# Side-chain replacements in a minibinder against a DsrE family protein

The target is a DsrE family protein.

Target sequence: MQTVVHLLSGDESEQETSLAIAQNLLDDETGSIDDVAIVVQAAGINAVKAGEDNEEQVRELLDSGISVKACSNTLDMMDLDEADLVEGIETVPEGAVEVTRLQSEGYAYVRP

Starting binder sequence: SASPRDLLYNLIVNEYLAGGADEEEAYDIAERVVDKFEDDEEATRMLDELLELADESNEAFYDKVEEILNA

Predicted complex (target, then binder):
Amino acid sequence: MQTVVHLLSGDESEQETSLAIAQNLLDDETGSIDDVAIVVQAAGINAVKAGEDNEEQVRELLDSGISVKACSNTLDMMDLDEADLVEGIETVPEGAVEVTRLQSEGYAYVRP
Amino acid sequence: SASPRDLLYNLIVNEYLAGGADEEEAYDIAERVVDKFEDDEEATRMLDELLELADESNEAFYDKVEEILNA
Repeated sequence: MQTVVHLLSGDESEQETSLAIAQNLLDDETGSIDDVAIVVQAAGINAVKAGEDNEEQVRELLDSGISVKACSNTLDMMDLDEADLVEGIETVPEGAVEVTRLQSEGYAYVRP
Repeated sequence: SASPRDLLYNLIVNEYLAGGADEEEAYDIAERVVDKFEDDEEATRMLDELLELADESNEAFYDKVEEILNA
């Protein structure tokens, strides 16, 4: 099973929940999970900034093979660039387009 | 596999949620747009256009959706 987590929330608790869900899906011992991707946009971009509270968790997800993708349109609007994010995060032009593309490939959609 | 109408619906939902709409609003707008495209070929062409506009700018995407709803 393939899953995309669409992280939009600016609420720290909801951000932590989204990251925990991604980790739990990857750690599923039944072996039913083949791939996990996280797409961040809107206020959710704050969850993956370098030097923030979630940096260690984000690094752990990346090291485990989870794709983390940031919306370039969001970064531009917030006057940020890729260097402001945890190293290893990819960018895509528009996060919702990437989510839709993953759904077309059979990814289950989760928005905590 | 998802149909062109399903992907068009999903794209609109995903974009409106990302823009701050609540679920009820996002679902309603997506349904209203998709209802205008019963032909898979026309839905595919609109999906491709909206994907390109969304990558270009959120404003361009929303302007096009509003145009469709007012047509």

All structures and outcomes here are model predictions, untested by experiment.

## 1. E23H

Binder E23, in helix 2, lies against target R111 and forms a salt bridge with it. The replacement E23H is predicted to weaken binding. Histidine keeps a hydrogen bond to the arginine, but binder L17 and A18 lose contact with target R111 and L8, respectively. A mostly neutral ring probably cannot substitute for the charge pairing.

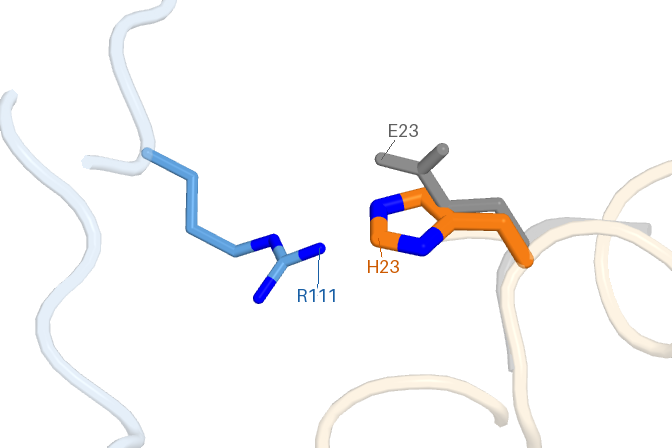
E23H beside target R111, with the old side chain in gray, the new one in orange and target residues in blue. Throughout, dashed lines are the polar contacts of just the one model drawn; a bond that most other predictions lack is treated as absent in the text.

## 2. E15S and L17I

In binder helix 1, E15 touches target A96 and the like-charged E94, while L17 rests on target R111. The mutant ranks far worse than the baseline. It has no reliably modelled binding position, so contacts cannot explain the drop, and neither replacement can be singled out.

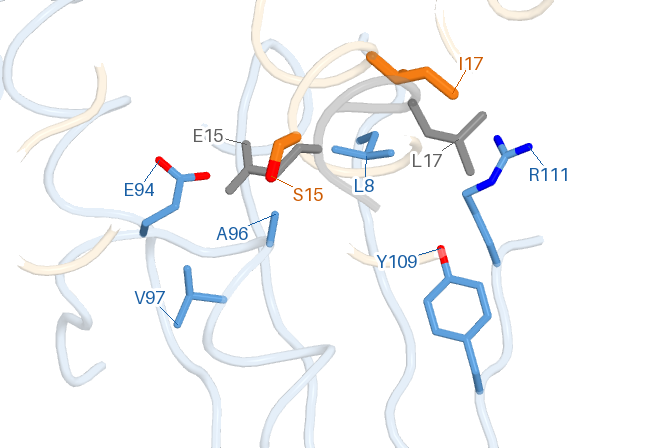
E15S and L17I among target L8, E94, A96, V97, Y109 and R111.

## 3. N10I and E23K

Binder N10, in helix 1, touches target Q103, and binder E23 pairs with target R111. Together these replacements are predicted to be very harmful, leaving the binder's placement uncertain. Lysine plausibly repels the arginine, though losing the polar amide at position 10 may also matter.

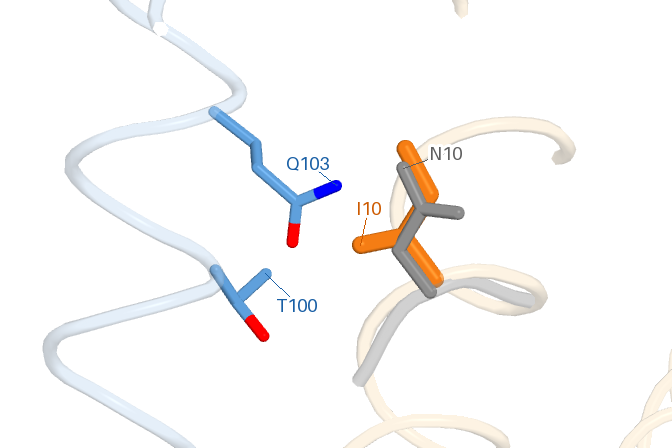
N10I near target T100 and Q103.

## 4. L51M

Binder L51, in helix 3, sits against target V97. The mutant is predicted to bind better and becomes the baseline. Methionine touches the same valine, so the contacts alone do not explain the gain. Its flexible, unbranched chain may fit this hydrophobic spot more comfortably.

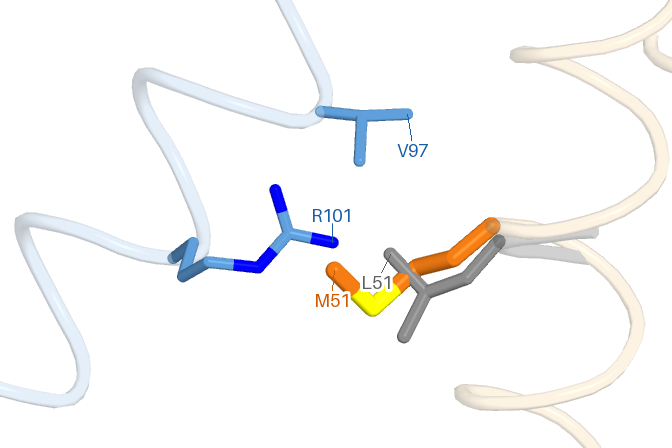
L51M beside target V97 and R101.

## 5. N14D and D55E

Binder N14, in helix 1, touches target A96 and hydrogen-bonds to target T100 and Q103. Binder D55, in helix 3, contacts target P93 and V97, with a backbone hydrogen bond to target N73. The mutant ranks about level with the baseline and is not kept.

Binder D14 now meets target H6 and Y109, hydrogen-bonding to the latter, and binder E55 gains a salt bridge to target R101. The old hydrogen bonds disappear, as does one between binder N58 and target E94, so gains and losses may cancel.

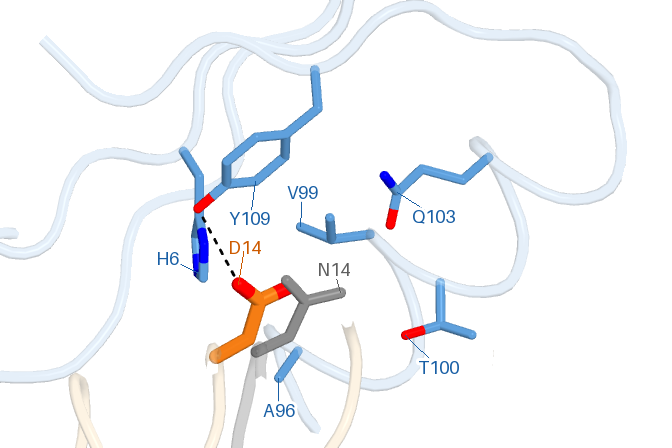
N14D among target H6, A96, V99, T100, Q103 and Y109.

## 6. L7Y

Binder L7, in helix 1, leans on target S104. With tyrosine here, the design scores below the baseline. The ring reaches no new partner, while binder D55 loses target V97 and binder N58 loses its hydrogen bond to target E94. The extra bulk may shift the binder enough to loosen distant contacts.

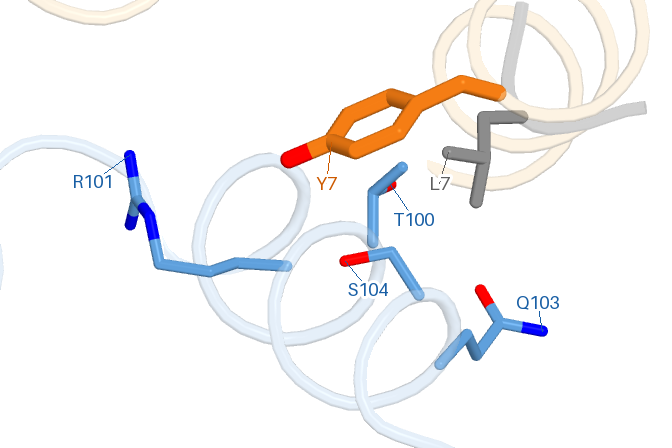
L7Y near target T100, R101, Q103 and S104.

## 7. A18V and D55L

Binder A18, in helix 1, touches target L8 and Q41, and binder D55 meets target N73, P93 and V97. The pair of replacements is predicted to be harmful. Valine keeps alanine's partners, but leucine retains only target V97, and contacts along binder helix 1 rearrange. The losses at position 55 are a plausible cause, although valine's bulk and poorer helix propensity could contribute.

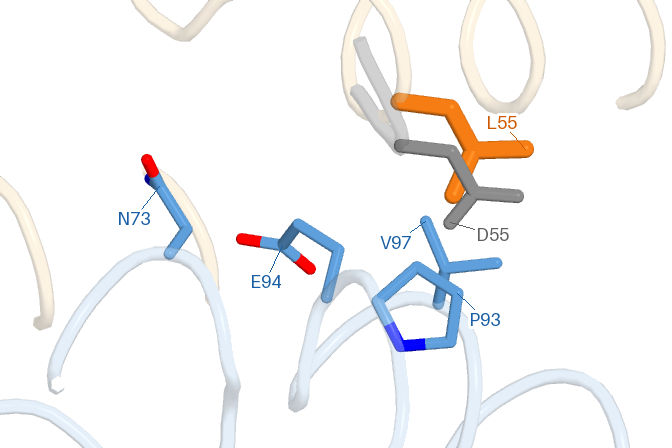
D55L beside target N73, P93, E94 and V97.

## 8. E15L and M51F

Binder E15 lies against target E94 and A96, and binder M51 against target V97. The combination is predicted to be harmless but no improvement, so the baseline stands. Leucine keeps both partners without the charge repulsion, and phenylalanine additionally reaches target T100 and R101. Any benefit may be offset as binder A18 leaves target L8 and binder D55 loses its backbone hydrogen bond to target N73.

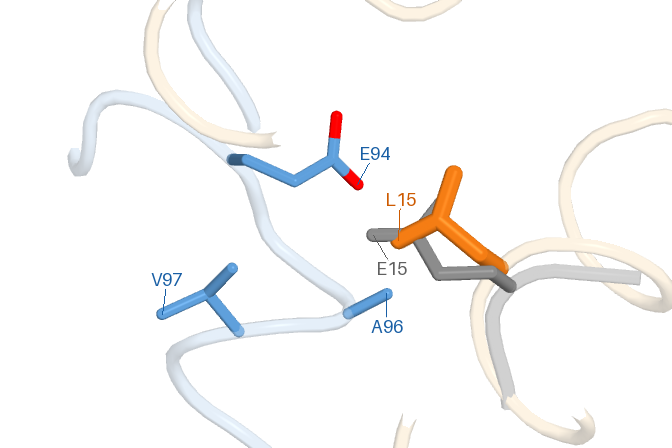
E15L facing target E94, A96 and V97.

## 9. A2L and N14Y

Binder A2, in the N-terminal loop, has no consistent partner, while binder N14 touches target A96 and hydrogen-bonds to target T100 and Q103. The mutant scores above the baseline, and both replacements are carried forward with L51M.

Leucine reaches target Q103. Tyrosine spreads across target H6, A96, V99, Q103 and Y109 and keeps the hydrogen bond to Q103, which now also bonds to binder N10. A ring filling this partly aromatic patch is a likely source of the gain, but neither replacement is tried alone.

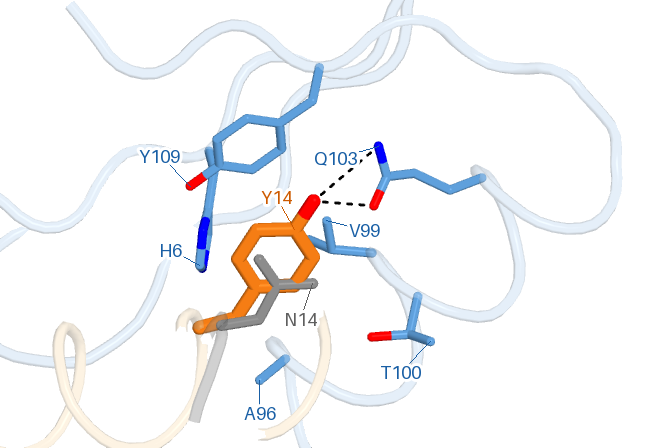
N14Y among target H6, A96, V99, T100, Q103 and Y109.

## 10. L11Q

Binder L11, in helix 1, nestles against target V97 and T100. The mutant is predicted to bind far worse, and no dependable bound arrangement emerges. Glutamine is similar in size but polar, which suggests that this position supplies essential hydrophobic packing.

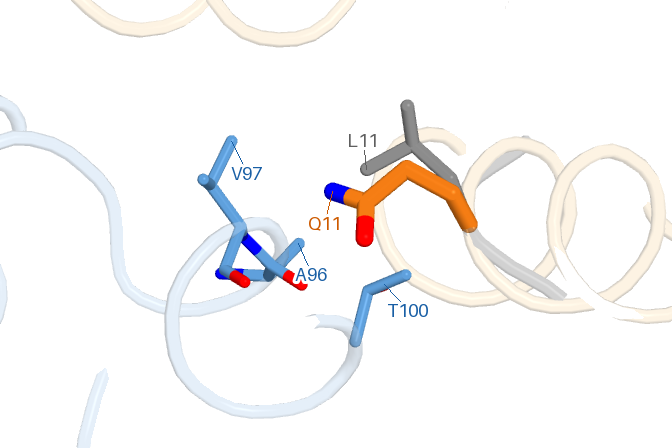
L11Q overlaid on the earlier design's pose, near target A96, V97 and T100.

## 11. L2M and E15M

Binder L2 touches target Q103, and binder E15 touches target E94 and A96. Predicted binding is essentially unchanged, and neither replacement is kept. Each methionine inherits its predecessor's partners. As in mutant 8, removing the acid beside target E94 brings no net gain, so that repulsion probably costs little.

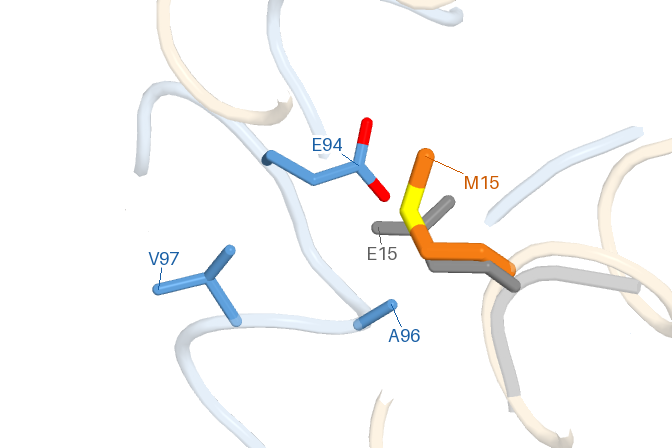
E15M facing target E94, A96 and V97.

## 12. A54L

Binder A54, in helix 3, makes a backbone hydrogen bond to target N73. This mutant scores far below the baseline. Leucine trades that bond for contact with target E94 and V97. Binder N58 picks up a hydrogen bond to target N73, but binder E15 loses target E94 and A96, and binder D55 loses target P93. The larger side chain seems to act as a wedge where alanine allows close approach.

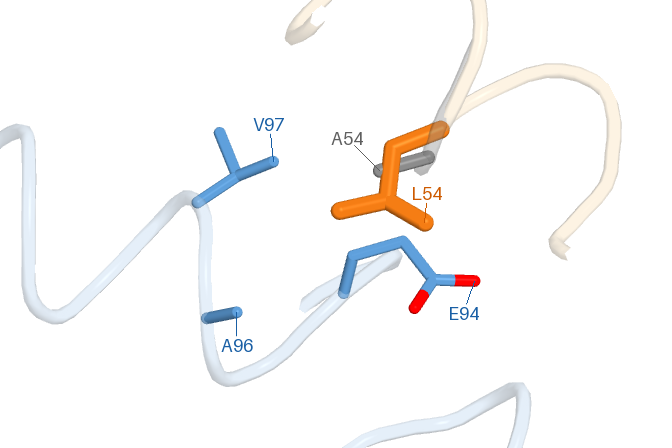
A54L beside target E94, A96 and V97.

## 13. Y14I and L17D

Binder Y14 covers target H6, A96, V99, Q103 and Y109, while binder L17 rests on target R111. These replacements are predicted to weaken binding. Isoleucine retains only target A96 and Y109. Aspartate forms a salt bridge to target R111, but binder E23 loses its own. The mutant appears to give up the ring's coverage while merely exchanging one charge pair for another.

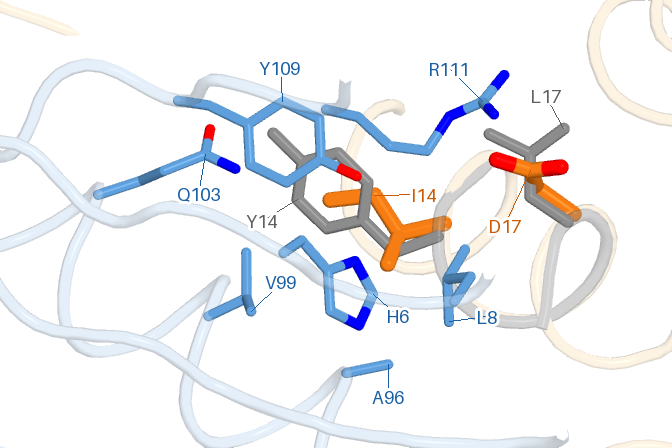
Y14I and L17D among target H6, L8, A96, V99, Q103, Y109 and R111.

## 14. N10I and E15Y

Binder N10 hydrogen-bonds to target Q103, and binder E15 sits against target E94 and A96. The mutant ranks far worse and cannot be placed on the target with confidence. Isoleucine's side chain cannot hydrogen-bond, and tyrosine may crowd its neighbours. Mutant 3 shares N10I and fares similarly, which casts suspicion on that replacement without isolating it.

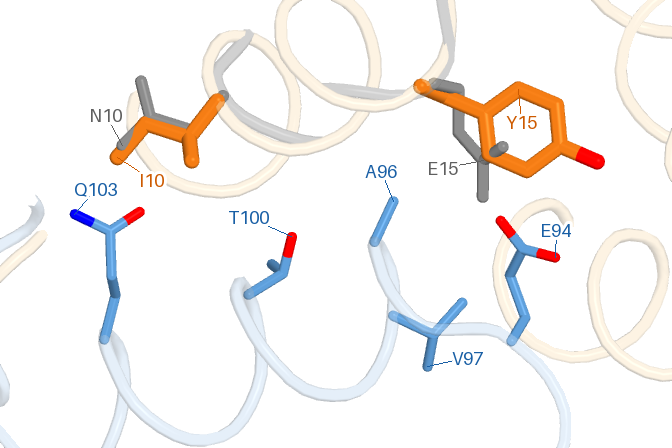
E15Y and N10I overlaid on the earlier design's pose, near target E94, A96, V97, T100 and Q103.

## 15. L7I and L17I

Binder L7 now contacts target T100, Q103 and S104, and binder L17 contacts target R111. The double replacement is predicted to be harmful. Binder I17 keeps the arginine, but binder I7 holds only target S104. Binder Y14 exchanges target H6 for T100, and binder D55 loses target V97. Isoleucine branches closer to the backbone than leucine and may fit these helical sites less well.

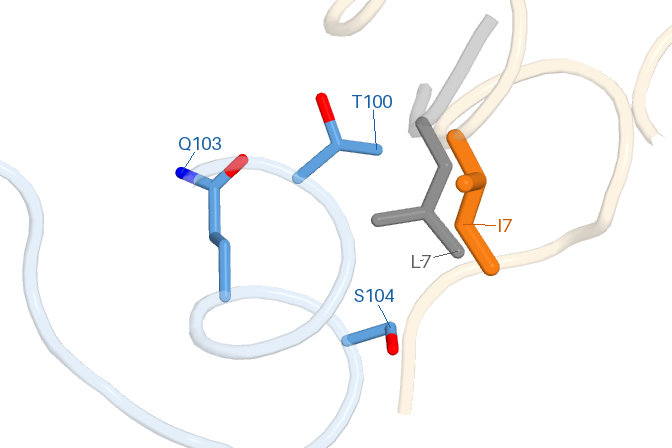
L7I near target T100, Q103 and S104.

## 16. L2I

Binder L2 rests against target Q103. The mutant scores about the same as the baseline, which is retained. Isoleucine only grazes target Q103 and S104, suggesting that close packing by this loop residue matters little.

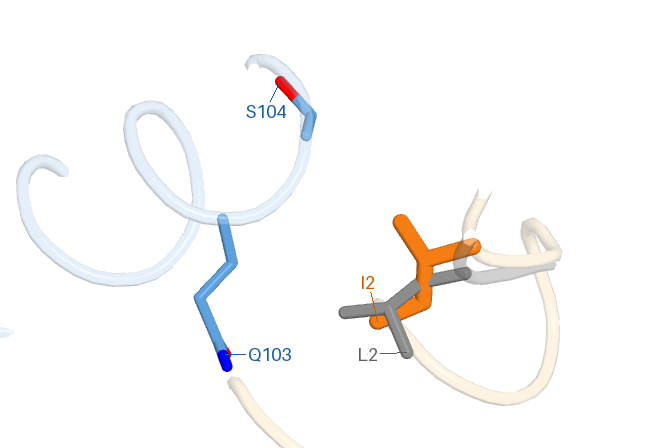
L2I beside target Q103 and S104.

## The final design

The best design is mutant 9, which carries A2L, N14Y and L51M and is predicted to bind far better than the starting binder.

Final sequence: SLSPRDLLYNLIVYEYLAGGADEEEAYDIAERVVDKFEDDEEATRMLDELMELADESNEAFYDKVEEILNA

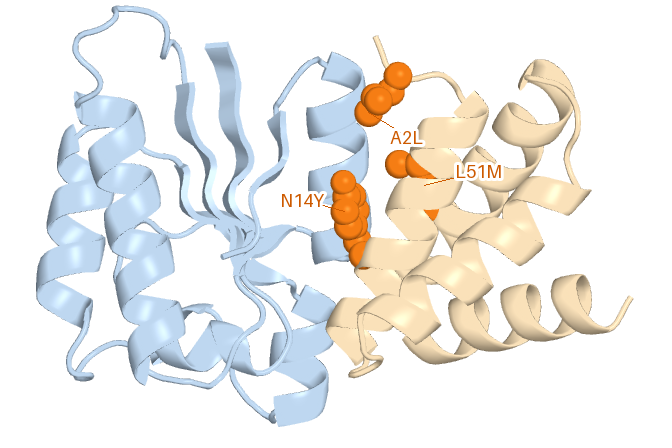
The whole final complex, with the target in pale blue, the binder in pale orange and side chains that differ from the start as orange spheres.

## What this target wants from a binder

The predictions favor an interface built around binder helix 1. They favor hydrophobic L11 against target V97 and T100, and leucine at binder position 7 beside target T100, Q103 and S104. Paired replacements support, less directly, an aromatic binder Y14 reaching target H6, V99 and Y109, and a polar binder N10 bonding to target Q103.

Beyond that helix, they favor acidic binder E23 opposite target R111, methionine over leucine at binder position 51 against target V97, and a small binder A54 near target N73. Binder position 2 accepts leucine, methionine or isoleucine, and position 15 tolerates leucine or methionine in the combinations tried.

The clearest things to avoid in the binder are a polar residue at 11 and bulk at 54, followed by tyrosine at 7 and loss of the acid at 23. A new contact does not ensure better predicted binding, since it often displaces an existing one.